The target was the protein component of ribonuclease P from Bacillota.

Target sequence: MKYLRIKKKKDFTRILRVGKRAHAQSLTIVWAPSDQTRFAVCVGKKYGKSVVRNRLKRLLREAFRSNAECLSIPCSVLLIPRAAKEYSYAAFARDVGKIFKREKLTAGHDEKPVGGECGVSPEVSEKEGV

Starting minibinder: QNEYELKGKEVTAEKRKTKYGIEYTITIGGRKIDLSIIYPVLFGDKSESEIDKIFDSLKDEFKKANSVKEINEVIDNFIEENLSPDFFKSIMDQ

Folding the sequences together gives this model.
């Protein structure tokens, strides 16, 4: 799925207004269907100093990027990390994937390229589609 | 607009503690609006009592609303009051 960053306050406030929340161990996602897939990482000053916040932003962007190809519908997504002593790309990537699957935002019907839970084996039904 | 249906609507407010934070839910005529503390971008440094006061104020504003448009205006005004341009820039900073 091709995606953009959320840069306008108005787009961000719409997601807060109409978005659905989904929780996992490392983060919360707020999401809503949209015309184009967009995302933002929400990392304010409570997460630490600039070096820590910049690293946290990078980990979250990569966690989104690694899962975005599996999205079956365009949606706007806010990534809100849980404050912690240490941050893990692997934990974020796992949890984003869990949320996308649980919220039925992936082609759980395997119309996307192959891969783990969001991919397909050759015997997966071809008419599963959307 | 359908004023009669909105005038008769029930507005309830629920607070539930979870392992992920406190969930605040307002239900209006069966529609669920969730402005939980789990949105740290809005409630980051506020105390629980401050958040409770904000939540009670929102409940009162929703009781006054007579249309879907007015409900959305209450939500938009709340977000605008709590998401200043400087705060938005600081949390969305690259």
């Amino acid at each position: 799925m091709k995606y953009l960053r959320i840069k306008k306050k108005k787009d961000f406030t719409r997601i807060l207004r109409v978005g659905k929340r989904a929780h996992a161990q490392s983060l919360t996602i707020v999401w809503a269907p949209s015309d184009q897939t967009r995302f933002a990482v929400c990392v304010g000053k409570k997460y630490g100093k600039s070096v820590v916040r910049n690293r946290l932003k990078r980990l979250l962007r990569e966690a989104f990027r690694s899962n975005a190809e599996c999205l079956s519908i365009p949606c706007s997504v806010l990534l809100i990390p849980r404050a912690a002593k240490e941050y893990s790309y692997a934990a974020f990537a796992r949890d984003v994937g869990k949320i996308f699957k649980r919220e039925k935002l992936t082609a759980g019907h395997d119309e996307k390229p192959v891969g783990g839970e969001c991919g397909v084996s050759p015997e997966v039904s071809e008419k599963e589609g959307v | 607009q359908n004023e009669y249906e909105l005038k008769g609507k029930e507005v309830t407010a629920e607070k539930r503690k979870t392992k992920y934070g406190i969930e605040y839910t307002i239900t209006i005529g069966g529609r669920k609006i969730d402005l939980s503390i789990i949105y740290p971008v809005l409630f980051g440094d506020k105390s629980e009592s401050e958040i409770d006061k904000i939540f009670d104020s929102l409940k009162d504003e929703f009781k006054k609303a007579n249309s879907v448009k007015e409900i959305n205006e209450v939500i938009d005004n709340f977000i605008e009051e709590n998401l200043s341009p400087d705060f938005f820039k600081s949390i969305m900073d690259q």

All structures and binding outcomes here were computed rather than measured.

The first mutant carried F88W in the binder's fourth helix, where phenylalanine lay against target K8, K9 and F12. The mutation did essentially nothing to predicted binding, and the starting design remained the running best. Tryptophan met the same residues, suggesting that either ring suited this patch.

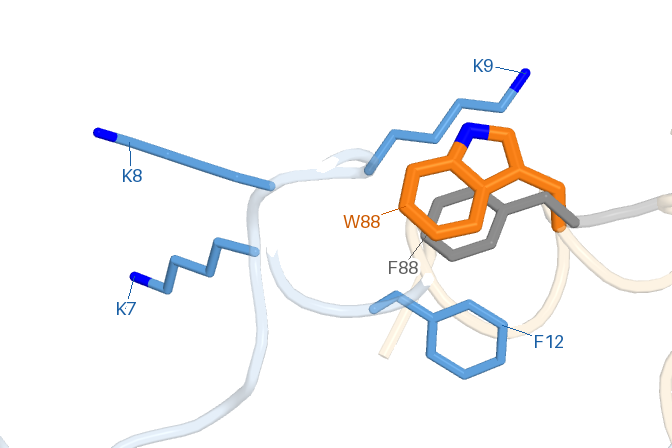
F88W beside target K7, K8, K9 and F12, with the old side chain gray, the new one orange and the target residues blue. The close-ups each come from a single predicted structure, whose polar contacts are dashed; only those that persist from model to model count as bonds in the text.

The second mutant combined F88W with D60E in the second helix and A65V in a loop, two positions without steady target contact. In predicted binding it was an improvement, and it became the running best. The binder shifted: W88 also reached target K7, and binder I37, I38 and F87 gained contacts with target V30, L16 and F12, respectively. E60 and V65 stayed off the interface, so any contribution from them was presumably indirect.

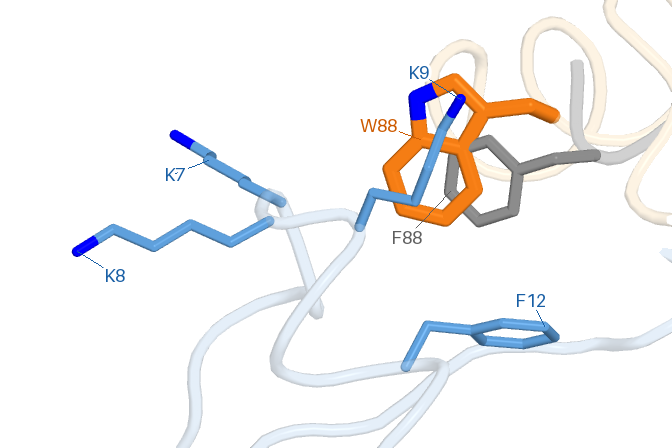
F88W beside target K7, K8, K9 and F12.

D76M, I79M and D93E came next. In the third helix, D76 formed a salt bridge with target R17 and I79 touched T13 and L16; D93, in the fourth, grazed target R5. The modelled mutant fell far short of the running best. M76 met target K9, M79 met F12 and L16, and E93 had no steady partner. Losing the salt bridge was one plausible cause.

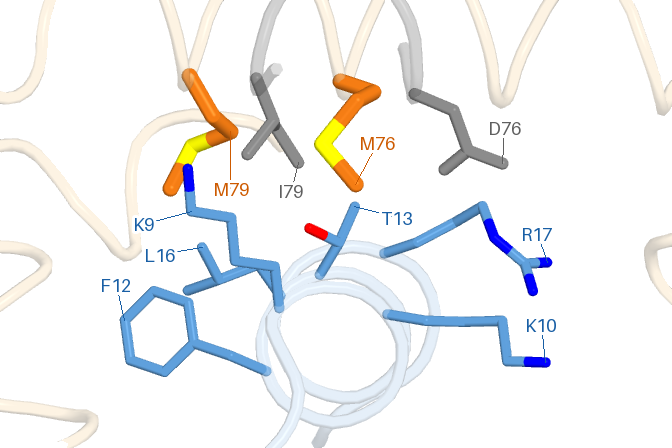
I79M and D76M near target K9, F12, T13, L16 and R17.

V68I, W88F and M92F altered a noncontacting valine, the tryptophan spanning target K7, K8, K9 and F12, and a methionine on target K7. Predicted engagement was reduced. F88 kept only K9 and F12, and the added contact of F92 with target I6 may not have compensated.

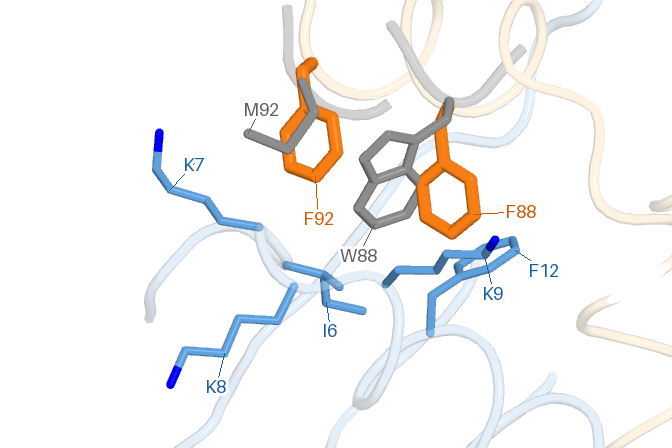
W88F and M92F beside target I6, K7, K8, K9 and F12.

Y20F, D76K and L83G changed a loop tyrosine resting on target H23 and R82, the aspartate paired with R17, and a loop leucine on K9 and F12. This combination greatly impaired predicted binding, and no reliable complex emerged. Lysine facing arginine, or glycine's lack of a side chain, could have been responsible.

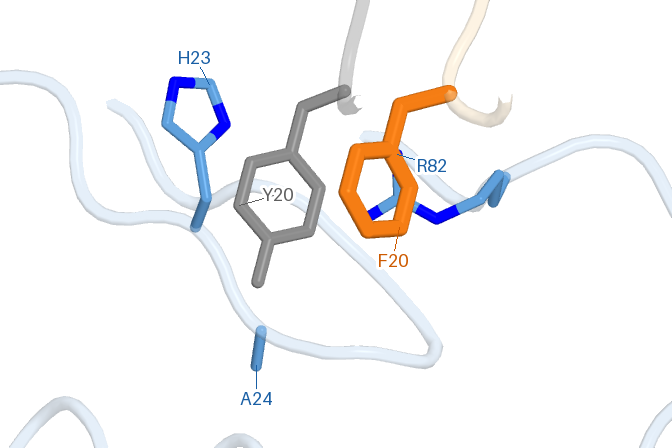
Y20F beside target H23, A24 and R82.

Y20H was joined by I38M and I91E. In the first helix I38 touched target L16, while in the fourth I91 sat on target F12, A40 and C42. Modelled association deteriorated sharply. H20 hydrogen-bonded to target R82, M38 scarcely reached L16, and E91 moved to target V41, V43 and K57. A carboxylate was probably ill suited to the isoleucine's nonpolar site.

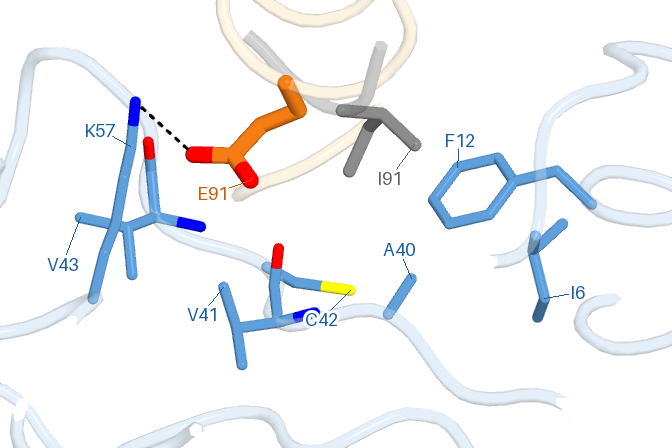
I91E among target F12, A40, V41, C42, V43 and K57.

I37Y enlarged a first-helix residue lying against target R21 and V30. It reduced predicted binding. Tyrosine kept both partners and hydrogen-bonded to the backbone of target L16, but binder V41, L83 and F87 lost contacts, suggesting that the ring disturbed the fit elsewhere.

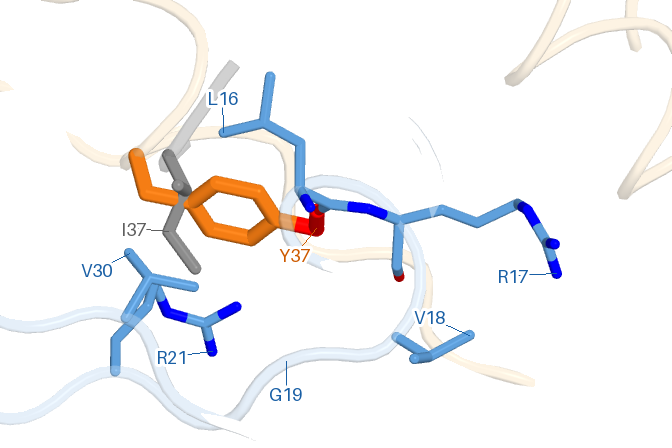
I37Y beside target L16, R21 and V30.

D34Q, I91M and Q94A replaced a strand aspartate paired with target R21, the isoleucine on F12, A40 and C42, and the terminal glutamine, which hydrogen-bonded to target R5 and the backbone of target V41. In predicted binding, this was a step backward. Q34 traded its salt bridge for a backbone hydrogen bond, M91 lost target A40, and A94 only brushed R5 and R61. Any of these losses could have contributed.

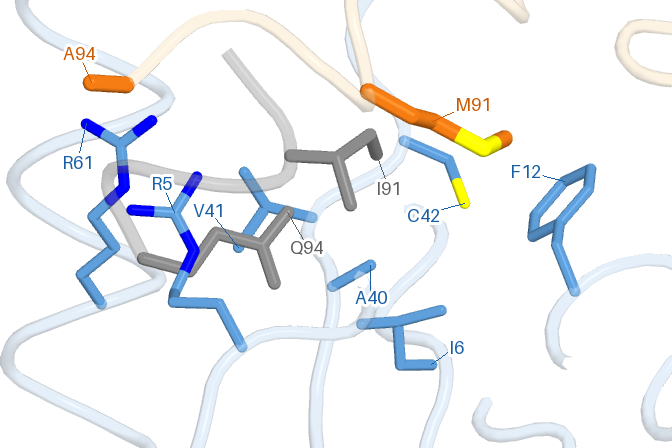
I91M and Q94A near target R5, F12, A40, V41 and C42.

V41Y, N72E and F87W spanned three helices. Binder V41 touched target F12, L16 and I80, N72 hydrogen-bonded to R17, and F87 covered F12, C42 and G44. The mutant greatly underperformed the running best in prediction and could not be placed with confidence. Larger rings may have crowded the surface around target F12.

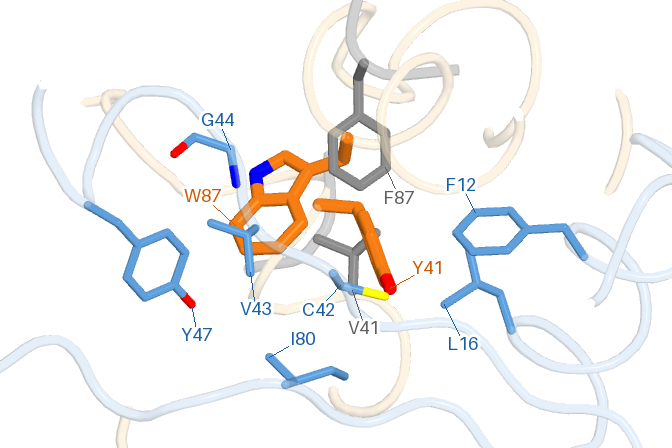
F87W and V41Y, laid onto the earlier design's pose, near target F12, L16, C42, G44 and I80.

W88F alone removed the tryptophan lying on target K7, K8, K9 and F12. The computed effect was weaker engagement. Phenylalanine failed to reach K7, so the larger indole apparently mattered in this background, although it had offered no advantage in the starting design.

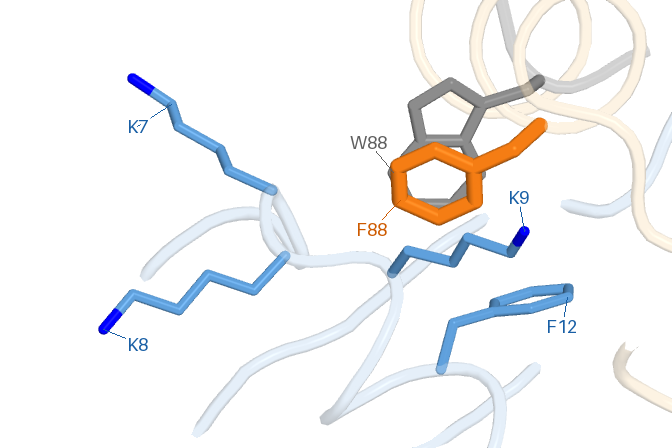
W88F beside target K7, K8, K9 and F12.

D76Y replaced only the aspartate that touched target T13 and paired with R17. It severely impaired predicted binding. Tyrosine scarcely met either residue, and binder N72 also lost its packing against R17. The site seemed to favor a compact, negatively charged partner for the arginine.

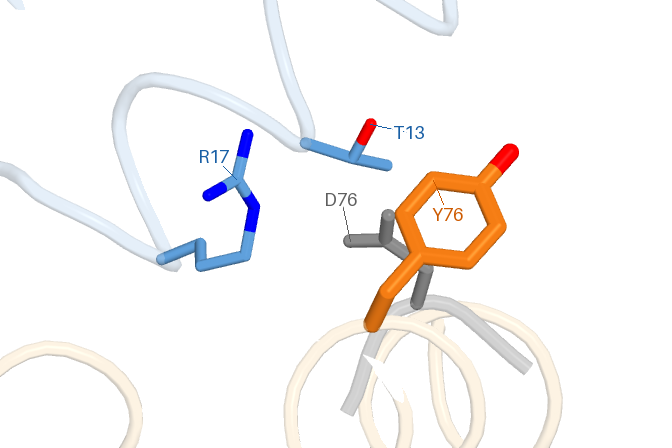
D76Y beside target T13 and R17.

E23K, L83R and D86E changed a strand residue without steady contact, the leucine on target K9 and F12, and a fourth-helix aspartate grazing K45. Predicted association worsened greatly. K23 stayed off the interface and E86 settled against target K45, while R83 lost F12 and sat close to K9. Exchanging nonpolar packing for repulsion between like charges was a likely cost.

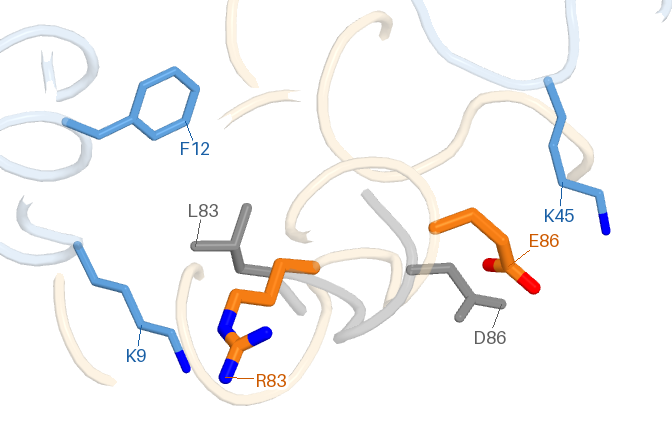
L83R and D86E near target K9, F12 and K45.

W88L, S90A and M92V shrank three fourth-helix residues: the tryptophan on target F12 and the nearby lysines, a serine hydrogen-bonded to K57, and the methionine on K7. Together they reduced predicted binding steeply, leaving no dependable pose. The helix may have lost too much contact surface, along with the serine hydroxyl.

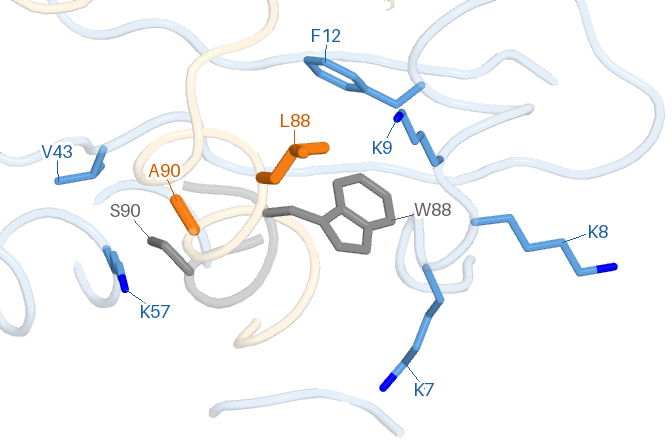
W88L and S90A near target K7, K8, K9, F12 and K57.

P40S replaced a first-helix proline that only grazed target K46. In predicted binding it was a large improvement, and the mutant became the running best. Serine likewise hardly met K46. Binder E80 gained contact with target T13, while binder D34 lost its salt bridge to R21 and I37 left V30. These contacts did not explain the gain; removing proline's backbone constraint may have let the helix settle better.

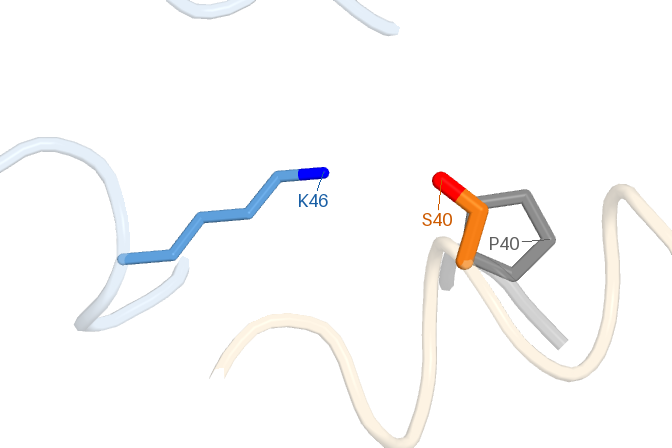
P40S beside target K46.

I75E put an acid in the third helix, where isoleucine lay against target R17. The modelled mutant underperformed the new running best. Glutamate still touched R17 but formed no salt bridge, suggesting that this position was better suited to packing along the arginine's hydrocarbon stem.

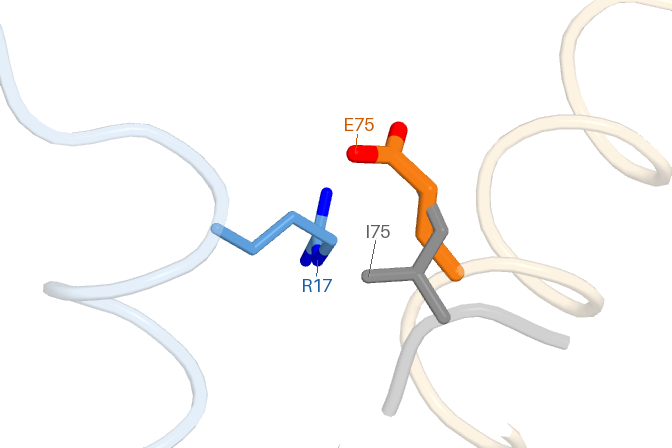
I75E beside target R17.

I38V, E80D and I91R altered the isoleucine on target L16, a third-helix glutamate paired with K10, and the isoleucine on F12 and C42. Predicted engagement was greatly reduced. V38 kept target L16, D80 switched its salt bridge to K9, and R91 merely skimmed target V41, C42 and V43. As with I91E, charge at position 91 was a plausible but unisolated cause.

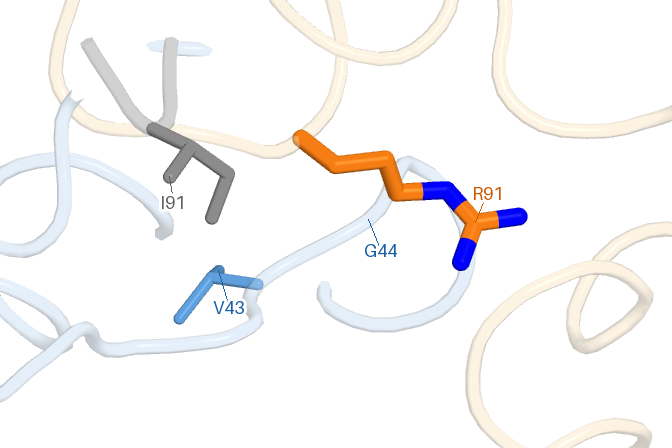
I91R near target V43 and G44, with the old binder laid onto the new pose.

I79Q, I91F and Q94D changed the isoleucine on target T13, L16 and R17, the one on F12 and C42, and the glutamine bonded to target R5 and V41. They strongly impaired predicted binding. Q79 lost target R17, F91 met I6, F12 and A40, and D94 made no steady contact. The ring's new packing apparently could not offset the losses.

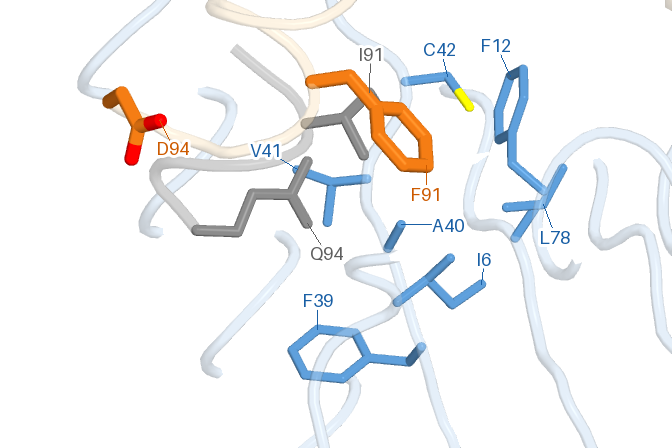
I91F and Q94D near target I6, F12, A40, V41 and C42.

K19E, W88I and Q94N replaced a noncontacting loop lysine, the tryptophan on target K7, K8, K9 and F12, and the same terminal glutamine. Modelled association deteriorated sharply. In a shifted pose, E19 grazed target R82, I88 retained only K9, and N94 kept its backbone bond to R5 but lost the bond to target V41. The smaller side chains at 88 and 94 probably lacked the reach of the originals.

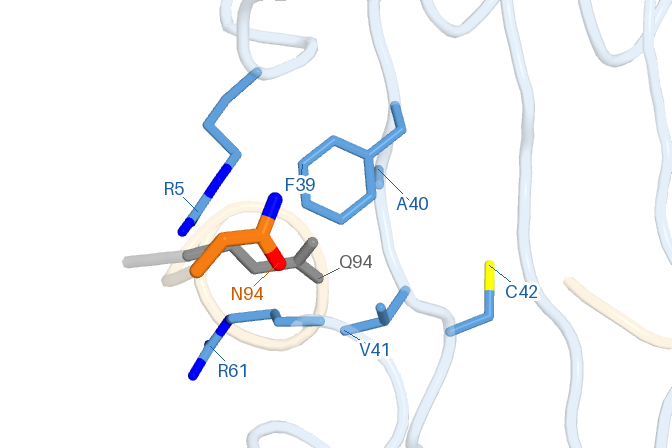
Q94N near target R5, A40, V41 and R61.

The best design overall carried P40S, D60E, A65V and F88W. It was predicted to bind far better than the starting design, through a confidently modelled interface.

Final sequence: QNEYELKGKEVTAEKRKTKYGIEYTITIGGRKIDLSIIYSVLFGDKSESEIDKIFDSLKEEFKKVNSVKEINEVIDNFIEENLSPDFWKSIMDQ

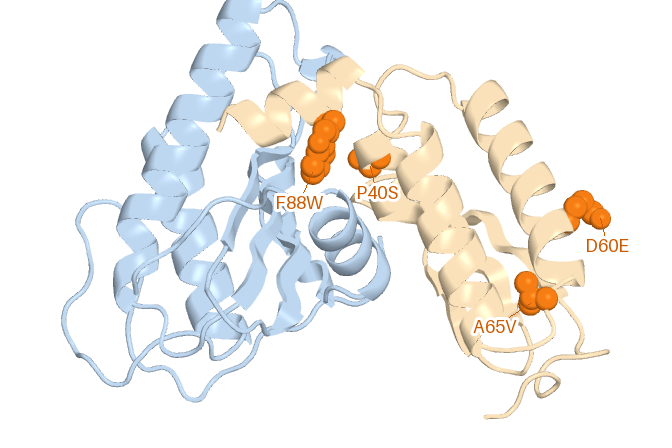
The final complex, with the target pale blue, the binder pale orange and the side chains that differ from the start as orange spheres.

The predictions favored nonpolar cover over target F12, L16 and C42, supplied by binder I38, V41, I79, L83, F87 and I91, with tryptophan at 88 extending from F12 to target K7, K8 and K9. Target R17 was best served by a mixed set of binder residues: aspartate at 76 for its charge, asparagine at 72 for a hydrogen bond, and isoleucine at 75 for packing. Binder E80 and D86 paired with target K10 and K45, while S90 and Q94 hydrogen-bonded to target K57 and the backbone of target V41. Serine was strongly preferred to proline at binder position 40, despite making almost no contact.

The predictions disfavored replacing binder D76, shrinking W88 once E60 and V65 were present, and placing tyrosine at 37. Mutants with a charge at 83 or 91, larger residues at 41 and 87, or a shorter one at 94 also fared poorly, though always alongside other mutations. Even on this basic surface, an added acid was no substitute for the nonpolar contact at binder position 75.